Stepwise changes to an antibody Fv against the ParE toxin

The most distinctive residue of this site is a histidine, set on a helix whose neighbouring side chains are mostly greasy. It can lie against aromatic and aliphatic groups, yet it keeps some polar character, and a glutamate follows it directly in the sequence. The target is ParE, the toxin of an actinomycete type II toxin-antitoxin system. The binder is an antibody Fv, with heavy chain HC and light chain LC. Every structure here is a computed model, and every outcome is a predicted ranking, not a measured affinity.

Target sequence: MYTVGISKQVDEQIAALPAEALATFHEAIVFLQVAPWNGNPFVGERPDAPMRTQTFGDGGRGMVTYLIIEYRRLVEIIQVTWYG

Starting binder, HC then LC: VH: QVQLPESGPRLVKPSETLSLTCSVSGESINRIIVFWTWIRQHPGKGLEWIGNILFRDTTLYSPSLKTRLTISIDTSKNQFYLRLNSATAADTAVYYCARVGFDSDGDEYTYEGMRVWGQGTTVTVSS VL: DIVMTQSPLSLPVTPGEPASISCRSSQSLQNSNGLSILDWYLQKPGQSPQLLIYLVSIRASGVPDRFSGSGSGTYFTLKISRVEAEDVGVYYCMQLHRGRYTFGQGTKVEIK

Predicted structure:
Amino acid sequence: MYTVGISKQVDEQIAALPAEALATFHEAIVFLQVAPWNGNPFVGERPDAPMRTQTFGDGGRGMVTYLIIEYRRLVEIIQVTWYG
Amino acid sequence: QVQLPESGPRLVKPSETLSLTCSVSGESINRIIVFWTWIRQHPGKGLEWIGNILFRDTTLYSPSLKTRLTISIDTSKNQFYLRLNSATAADTAVYYCARVGFDSDGDEYTYEGMRVWGQGTTVTVSS
Amino acid sequence: DIVMTQSPLSLPVTPGEPASISCRSSQSLQNSNGLSILDWYLQKPGQSPQLLIYLVSIRASGVPDRFSGSGSGTYFTLKISRVEAEDVGVYYCMQLHRGRYTFGQGTKVEIK
């Protein structure tokens, strides 16, 4: 199981999420701890690239971009975006 | 260790408001990815989720209780609260608070479910 | 709403024997990657519930390895490989989906 890294700057992006997105965001982060490699590779990357994305929220309006640091068993959250 | 004692009146009259306090010790209640949760258990029955309060006073309520239910937080007292309006005998139960979410070590987080529960407090709704 | 149904509701056991409890959801608990948030709790007599298993199969800290969880989709199982006297109580499955929690109705495990 992986740990999840969330910097203070990413905290601000999470805090800006609408209330209805917070629960699905929480669940997305839980799933990253189990299977971070099941996310999609970041746009333009190879299928095995460690920079990945996972959608959340109704209609996939949320996206979390993260980096898998495998030797540390760490998922670093890079960006949280809400398209709404 | 984090502890979550529940407190409030043990006897509530029908039609009055059921009000409970969960006091959080050993951790700041002001956490971004932690859910502060109320659960109840009717006499001889199973566990029933009531609702959560999340970061920035965001609440999620059980649909069956939503119209009567308010959950709130006071970060200065490190407490969160349950208010259930228009109490009836059907609200008689043991009430638990619980912590759901991520344990943290600096900026690193690990999910561990509902690891921390209060001891429970019995509330009776009776004339 | 999601309904969680446990079986059996009552499970008398002899110490040293295996036990198995099932939990079925009215709809799939899987996300698009086949992953589910499903936990197991034990409420011993006179106590608050305590976490046993989270994320289907991960034992909580301090939980003996005789407890194991498995399952996917709509069907999940808690197994005790060798029941001990301190394992008596009511076992609940619980799922988390879109911020809402649902408990099963509980399985009472007792020494026969």

Residues are numbered sequentially along each chain, not by an antibody scheme. The histidine is target His26, followed by Glu27. In the starting model, HC Phe102 and HC Tyr111 lay against His26 and Val30, while HC Leu54, Phe55 and Thr58 covered target Ala15, Ala19 and Leu22. HC Glu108 formed a salt bridge with target Arg72. On the other side, LC Leu35, Ile37 and Leu55 met the helix around target Val30, Phe31 and Val34, and LC Arg98 paired with target Asp58. Each step below was compared with the parent sequence, meaning the best design at that point.

1. Following LC Ile58Asn, a change in CDR-L2, this binder was predicted to bind the target about as strongly as before. Ile58 sat at the edge of the interface against target Met1, and Asn58 kept that contact. The swap gave up greasy surface for a polar amide, but with only one neighbour involved there was probably little to lose. The parent sequence stayed as it was.

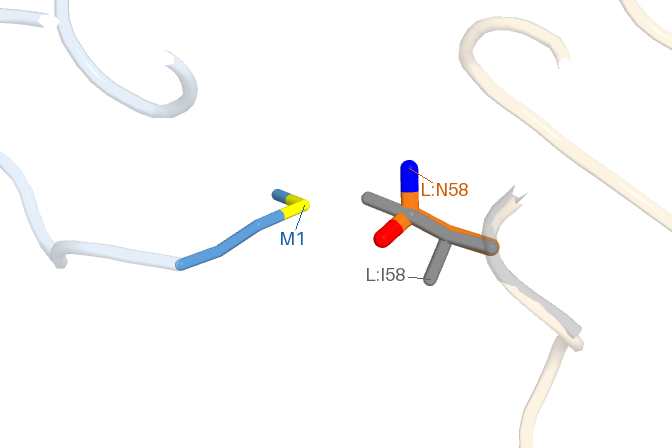
LC Ile58Asn beside target Met1, with the old side chain gray, the new one orange and the target's residues blue. The close-ups each come from a single predicted structure, whose polar contacts are dashed; the discussion ignores those that don't recur across predictions.

2. Probably, HC Ile33Leu left the binder binding the target more tightly, according to the model. In CDR-H1, Ile33 had only grazed target Ile6 and His26, whereas Leu33 settled against Phe25 and His26. The two side chains are equally greasy and differ only in where they branch, so the gain presumably came from better shape matching. Neighbouring HC Ile32 lost its contact with target Asp11. Leu33 was carried forward into the parent sequence.

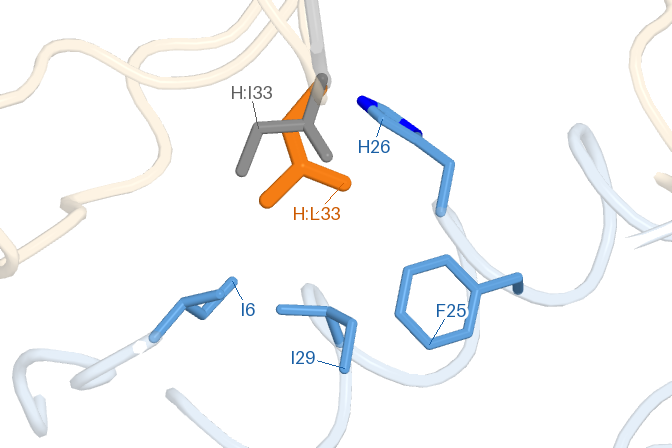
HC Ile33Leu near target Ile6, Phe25, His26 and Ile29.

3. With LC Asn33Phe introduced, the predicted affinity of the binder for the target held steady. Asn33, in CDR-L1, had touched target Asn38 and hydrogen-bonded to Gln54. Phe33 gave up both and lay instead across Glu27, Ala28, Phe31, Gln54 and Phe56. Nearby, LC Leu35 gained Val30 and Val34, while LC Asn31 and Ile37 lost Phe31 and HC Leu33 lost His26. The new aromatic contacts may simply have been offset by these losses. Asn33 stayed in the parent sequence.

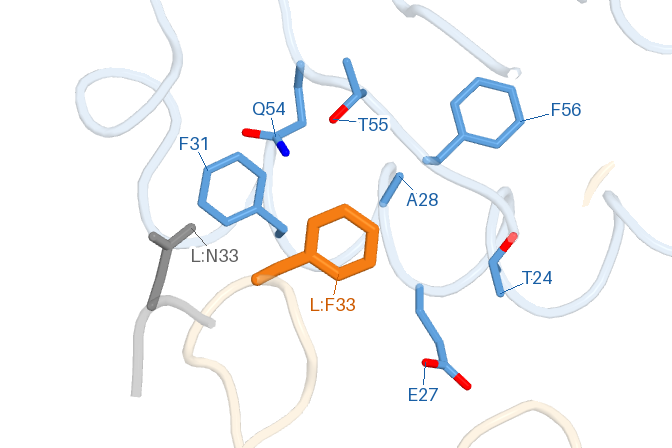
LC Asn33Phe, with the old binder laid onto the new pose, near target Glu27, Ala28, Phe31, Gln54 and Phe56.

4. HC Gly106Asp + HC Glu108Thr + HC Tyr111Pro, all in CDR-H3, was predicted to weaken binding to the target by a large margin. Position 106 had no steady contact before or after. Thr108 still touched target Thr3 but lost Leu74 and the salt bridge with Arg72, since threonine carries no charge. Pro111 met Met1 and Gln33, giving up Tyr111's packing on His26 and Val30 and its backbone hydrogen bond to Gln33. The three changes came together, so the loss can't be assigned to one of them. None was kept.

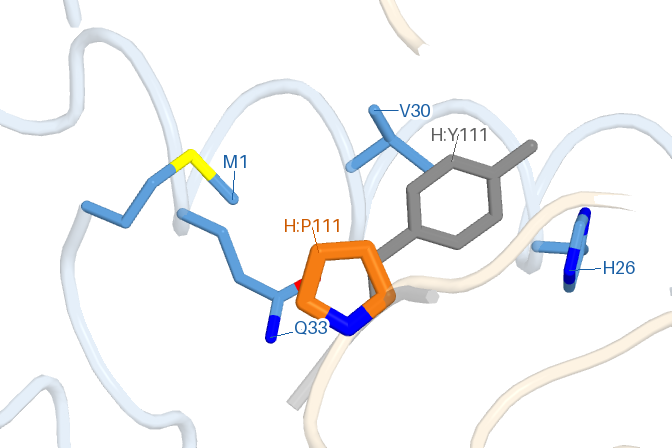
HC Tyr111Pro near target Met1, His26, Val30 and Gln33.

5. A CDR-L2 change, LC Leu55Gly in the binder — predicted to weaken binding to the target. Leu55 had rested on target Val30 and Val34; Gly55 did no more than graze Val34. Glycine has no side chain to fill the space, which likely explains the cost at this greasy patch. HC Leu33 also lost its contact with His26 in this model. Because this change was made alone, the result speaks directly for leucine over glycine here. Leu55 remained in the parent sequence.

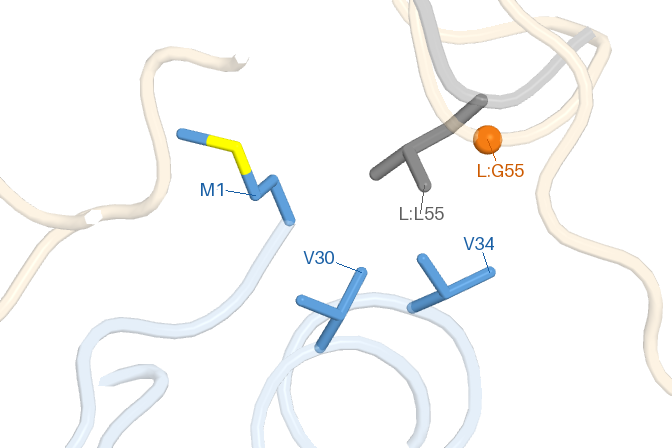
LC Leu55Gly near target Met1, Val30 and Val34.

6. Put simply, HC Val100His + LC Asn33Phe + LC Leu96Asp was expected to make this binder stick to the target more tightly. Phe33 took up the same aromatic and greasy contacts as in step 3, where it had made no clear difference alone. His100 had no steady contact, and neither had Val100. Asp96 replaced a leucine that had packed on target Glu27, and put a negative charge near that acidic residue, which would not be expected to help. The contacts therefore don't explain the gain, and it belongs to the set. All three changes joined the parent sequence.

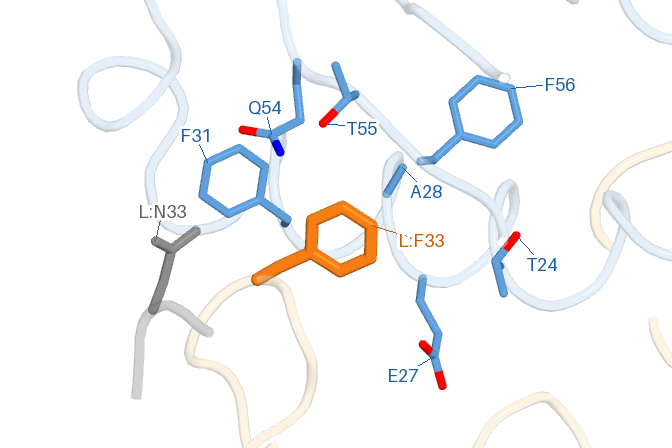
LC Asn33Phe, with the old binder laid onto the new pose, near target Glu27, Ala28, Phe31, Gln54 and Phe56.

7. Following HC Ile29Val, this binder was predicted to bind the target about as strongly as before. This CDR-H1 residue had no steady contact with the target in either form. Valine is only slightly smaller than isoleucine and just as nonpolar, so a quiet result was plausible. The parent sequence kept Ile29.

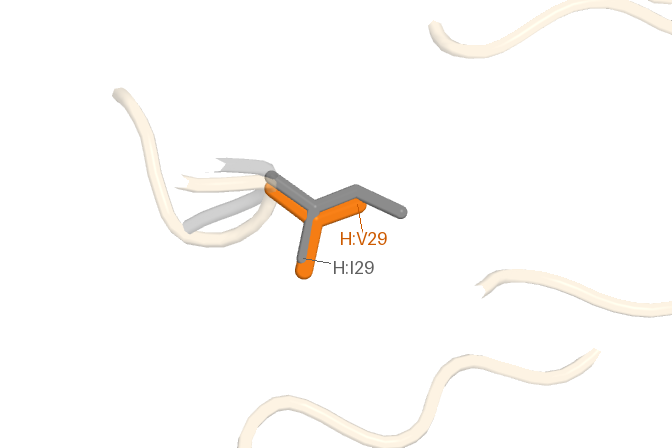
HC Ile29Val, with no target residue close enough to be drawn.

8. Probably, LC Tyr54Leu left the binder binding the target just as tightly, by the model's estimate. Tyr54, a framework residue, had only brushed target Met1, and Leu54 lost even that. HC Glu108 also lost its packing on target Thr3. A side chain with so slight a contact likely had little to contribute. Tyr54 was retained.

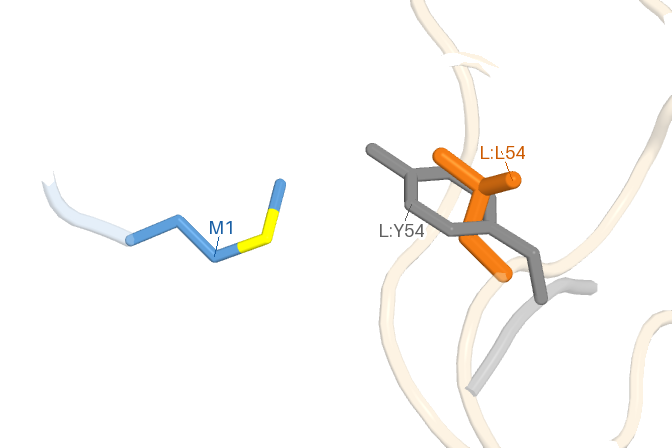
LC Tyr54Leu beside target Met1.

9. With HC Phe35Tyr + HC Phe55Ile + LC Phe33Gly introduced, the predicted affinity of the binder for the target held roughly steady. Tyr35 kept His26 but lost Ala23. Ile55 kept Leu22 but lost Ile14 and Ala15, and HC Arg56 lost its hydrogen bond to the backbone of Ala15. Gly33 gave up the whole aromatic patch and only skimmed Asn38. In partial return, LC Asn31 and Ile37 regained Phe31, which may have softened the loss. The parent sequence was unchanged.

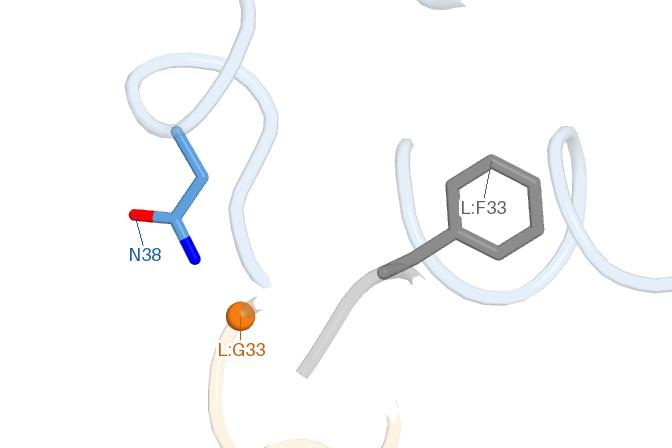
LC Phe33Gly, with the old binder laid onto the new pose, near target Asn38.

10. HC Phe55Tyr was predicted to leave binding to the target about unchanged. Phe55, in CDR-H2, had covered target Ile14, Ala15 and Leu22, while Tyr55 held on to Ala15 alone. Tyrosine keeps the aromatic ring and adds a polar hydroxyl, a modest alteration that the site seemingly tolerated. Phe55 stayed in place.

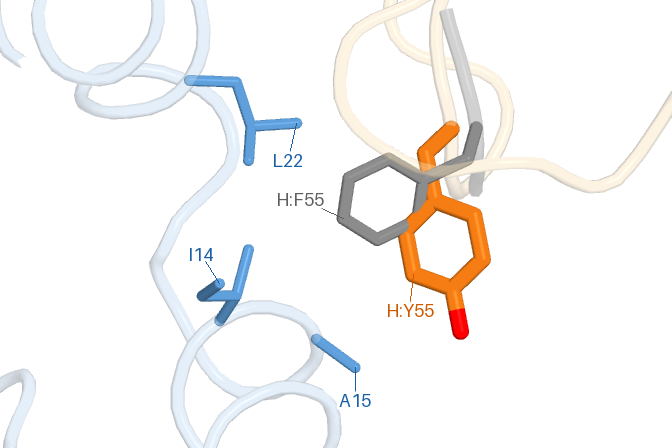
HC Phe55Tyr near target Ile14, Ala15 and Leu22.

11. A CDR-H3 change, HC Tyr111Phe in the binder — predicted to leave binding to the target much as it was. Phe111 kept the packing on His26 and Val30 and the backbone hydrogen bond to Gln33. Only the hydroxyl was removed, which suggests that the ring mattered more than that group. Tyr111 was kept in the parent sequence.

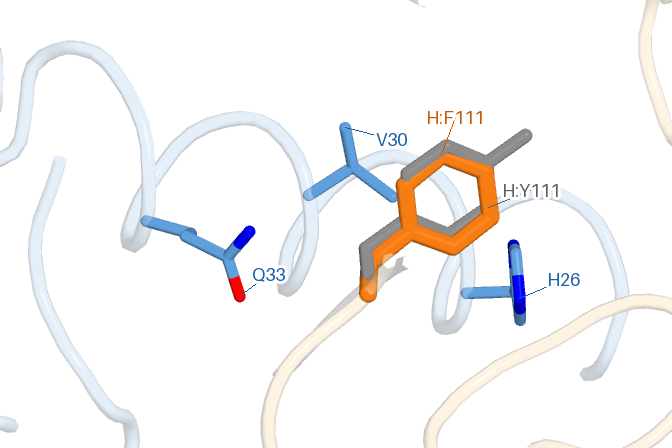
HC Tyr111Phe near target His26, Val30 and Gln33.

12. Put simply, HC Phe102Asn + LC His97Arg was expected to make this binder stick to the target much as before. That is surprising, because Phe102 had packed on His26, Ile29, Val30 and Gln33, and Asn102 had no steady contact at all. At LC position 97, both residues merely grazed Glu27. LC Asp96 gained a hydrogen bond to His26, which may have repaid part of the loss, though the contacts don't settle it. Neither change was adopted.

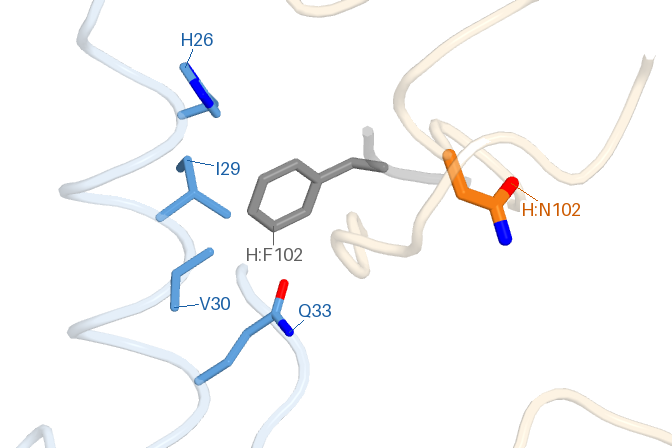
HC Phe102Asn near target His26, Ile29, Val30 and Gln33.

13. Following HC Leu33Phe + HC Tyr111Trp, this binder was predicted to bind the target about as strongly as before. Phe33 kept Phe25 and gained Ile14 but lost His26 and Ile29. Trp111 preserved every contact Tyr111 had made, including the backbone hydrogen bond to Gln33. Both new residues are large and aromatic, in keeping with a largely greasy surface. The parent sequence kept Leu33 and Tyr111.

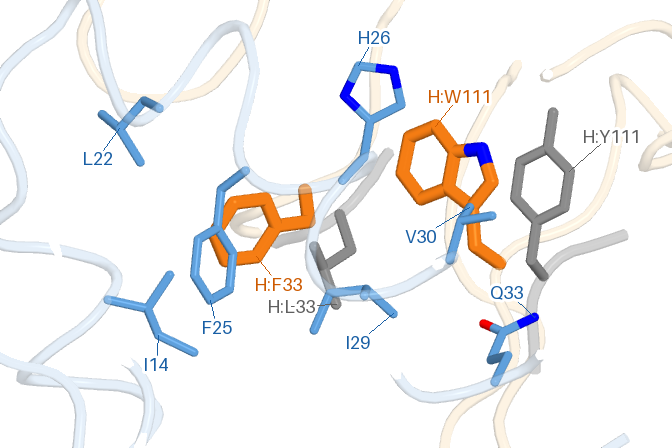
HC Leu33Phe and HC Tyr111Trp near target Ile14, Phe25, His26, Val30 and Gln33.

14. Probably, HC Leu33Asp + HC Leu54Phe + LC Phe33Tyr left the binder binding the target far less tightly, in the model's prediction. Phe54 still packed on Leu22. Tyr33 kept most of its predecessor's contacts and added a hydrogen bond to the backbone of Thr55. Asp33, however, lost Phe25 and Ile29 and only brushed His26. A charged side chain suits greasy neighbours poorly, so Asp33 is the likeliest culprit, though no variant isolated it. All three changes were dropped.

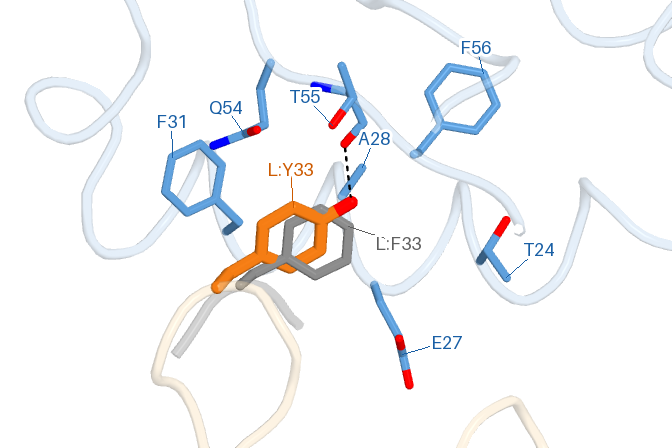
LC Phe33Tyr near target Glu27, Ala28, Phe31, Gln54, Thr55 and Phe56.

15. With HC Arg56Tyr introduced, the predicted affinity of the binder for the target held steady. Arg56, in CDR-H2, had hydrogen-bonded to the backbone of Ala15 and Leu17. Tyr56 kept the bond to Ala15 and also packed against that residue. Polar reach from either side chain apparently sufficed, and the positive charge seemed dispensable. Arg56 was left in the parent sequence.

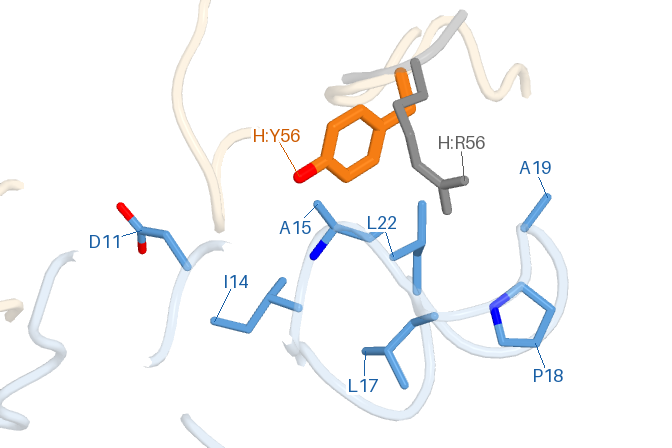
HC Arg56Tyr near target Asp11, Ile14, Ala15, Leu17 and Leu22.

16. HC Glu112Val + LC Ile37Leu was predicted to strengthen binding to the target. Position 112 had no steady contact with either residue, and both Ile37 and Leu37 only grazed Glu27. The one gain in the model was elsewhere, a hydrogen bond from LC Asn31 to Glu27. That may have helped, but the contacts don't fully account for the improvement, and the two changes weren't separated. Both were carried forward.

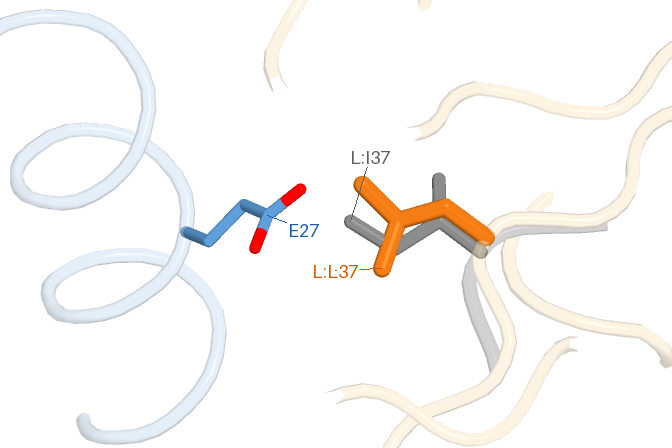
LC Ile37Leu beside target Glu27.

The overall best was therefore the design from step 16. It carried HC Ile33Leu, HC Val100His, HC Glu112Val, LC Asn33Phe, LC Ile37Leu and LC Leu96Asp, and was predicted to bind far more strongly than the starting binder.

Final binder, HC then LC: VH: QVQLPESGPRLVKPSETLSLTCSVSGESINRILVFWTWIRQHPGKGLEWIGNILFRDTTLYSPSLKTRLTISIDTSKNQFYLRLNSATAADTAVYYCARHGFDSDGDEYTYVGMRVWGQGTTVTVSS VL: DIVMTQSPLSLPVTPGEPASISCRSSQSLQNSFGLSLLDWYLQKPGQSPQLLIYLVSIRASGVPDRFSGSGSGTYFTLKISRVEAEDVGVYYCMQDHRGRYTFGQGTKVEIK

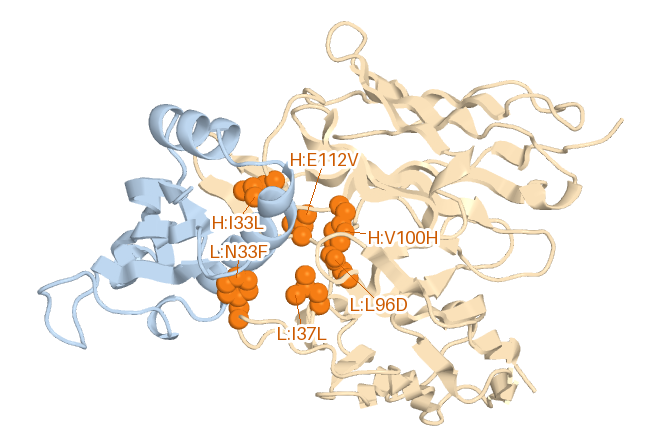
The whole final complex, with the target pale blue, the binder pale orange and the side chains that differ from the start shown as orange spheres.

What this target wants, as far as the predictions go, is a greasy, well-fitted surface against the helix around His26, with polar contacts at its rim. The clearest evidence comes from changes made alone. HC position 33 favored leucine over isoleucine, beside Phe25 and His26, and LC position 55 favored leucine over glycine, beside Val30 and Val34. Phenylalanine at HC 33 also appeared acceptable, though it was tried together with another change. A charge there is best avoided, with the caution that aspartate was tested only within a set.

HC position 111 favored an aromatic residue: tyrosine and phenylalanine ranked alike, and tryptophan did as well in a pair. Proline there, and the loss of the acidic partner for Arg72 at HC 108, both belonged to a set that fared far worse, so keeping the ring and the glutamate is the prudent choice.

Other positions were more forgiving. HC 55 and 56 and LC 54 and 58 accepted their substitutions with little predicted effect. Even HC Phe102, for all its contacts, was replaced in a pair without a clear penalty, a reminder that many contacts don't guarantee a large contribution. At LC 33, phenylalanine reached a broad patch but showed no clear benefit alone. The gains that came with LC Asp96, HC His100, HC Val112 and LC Leu37 belong to their combinations, and are better kept together than read as separate rules.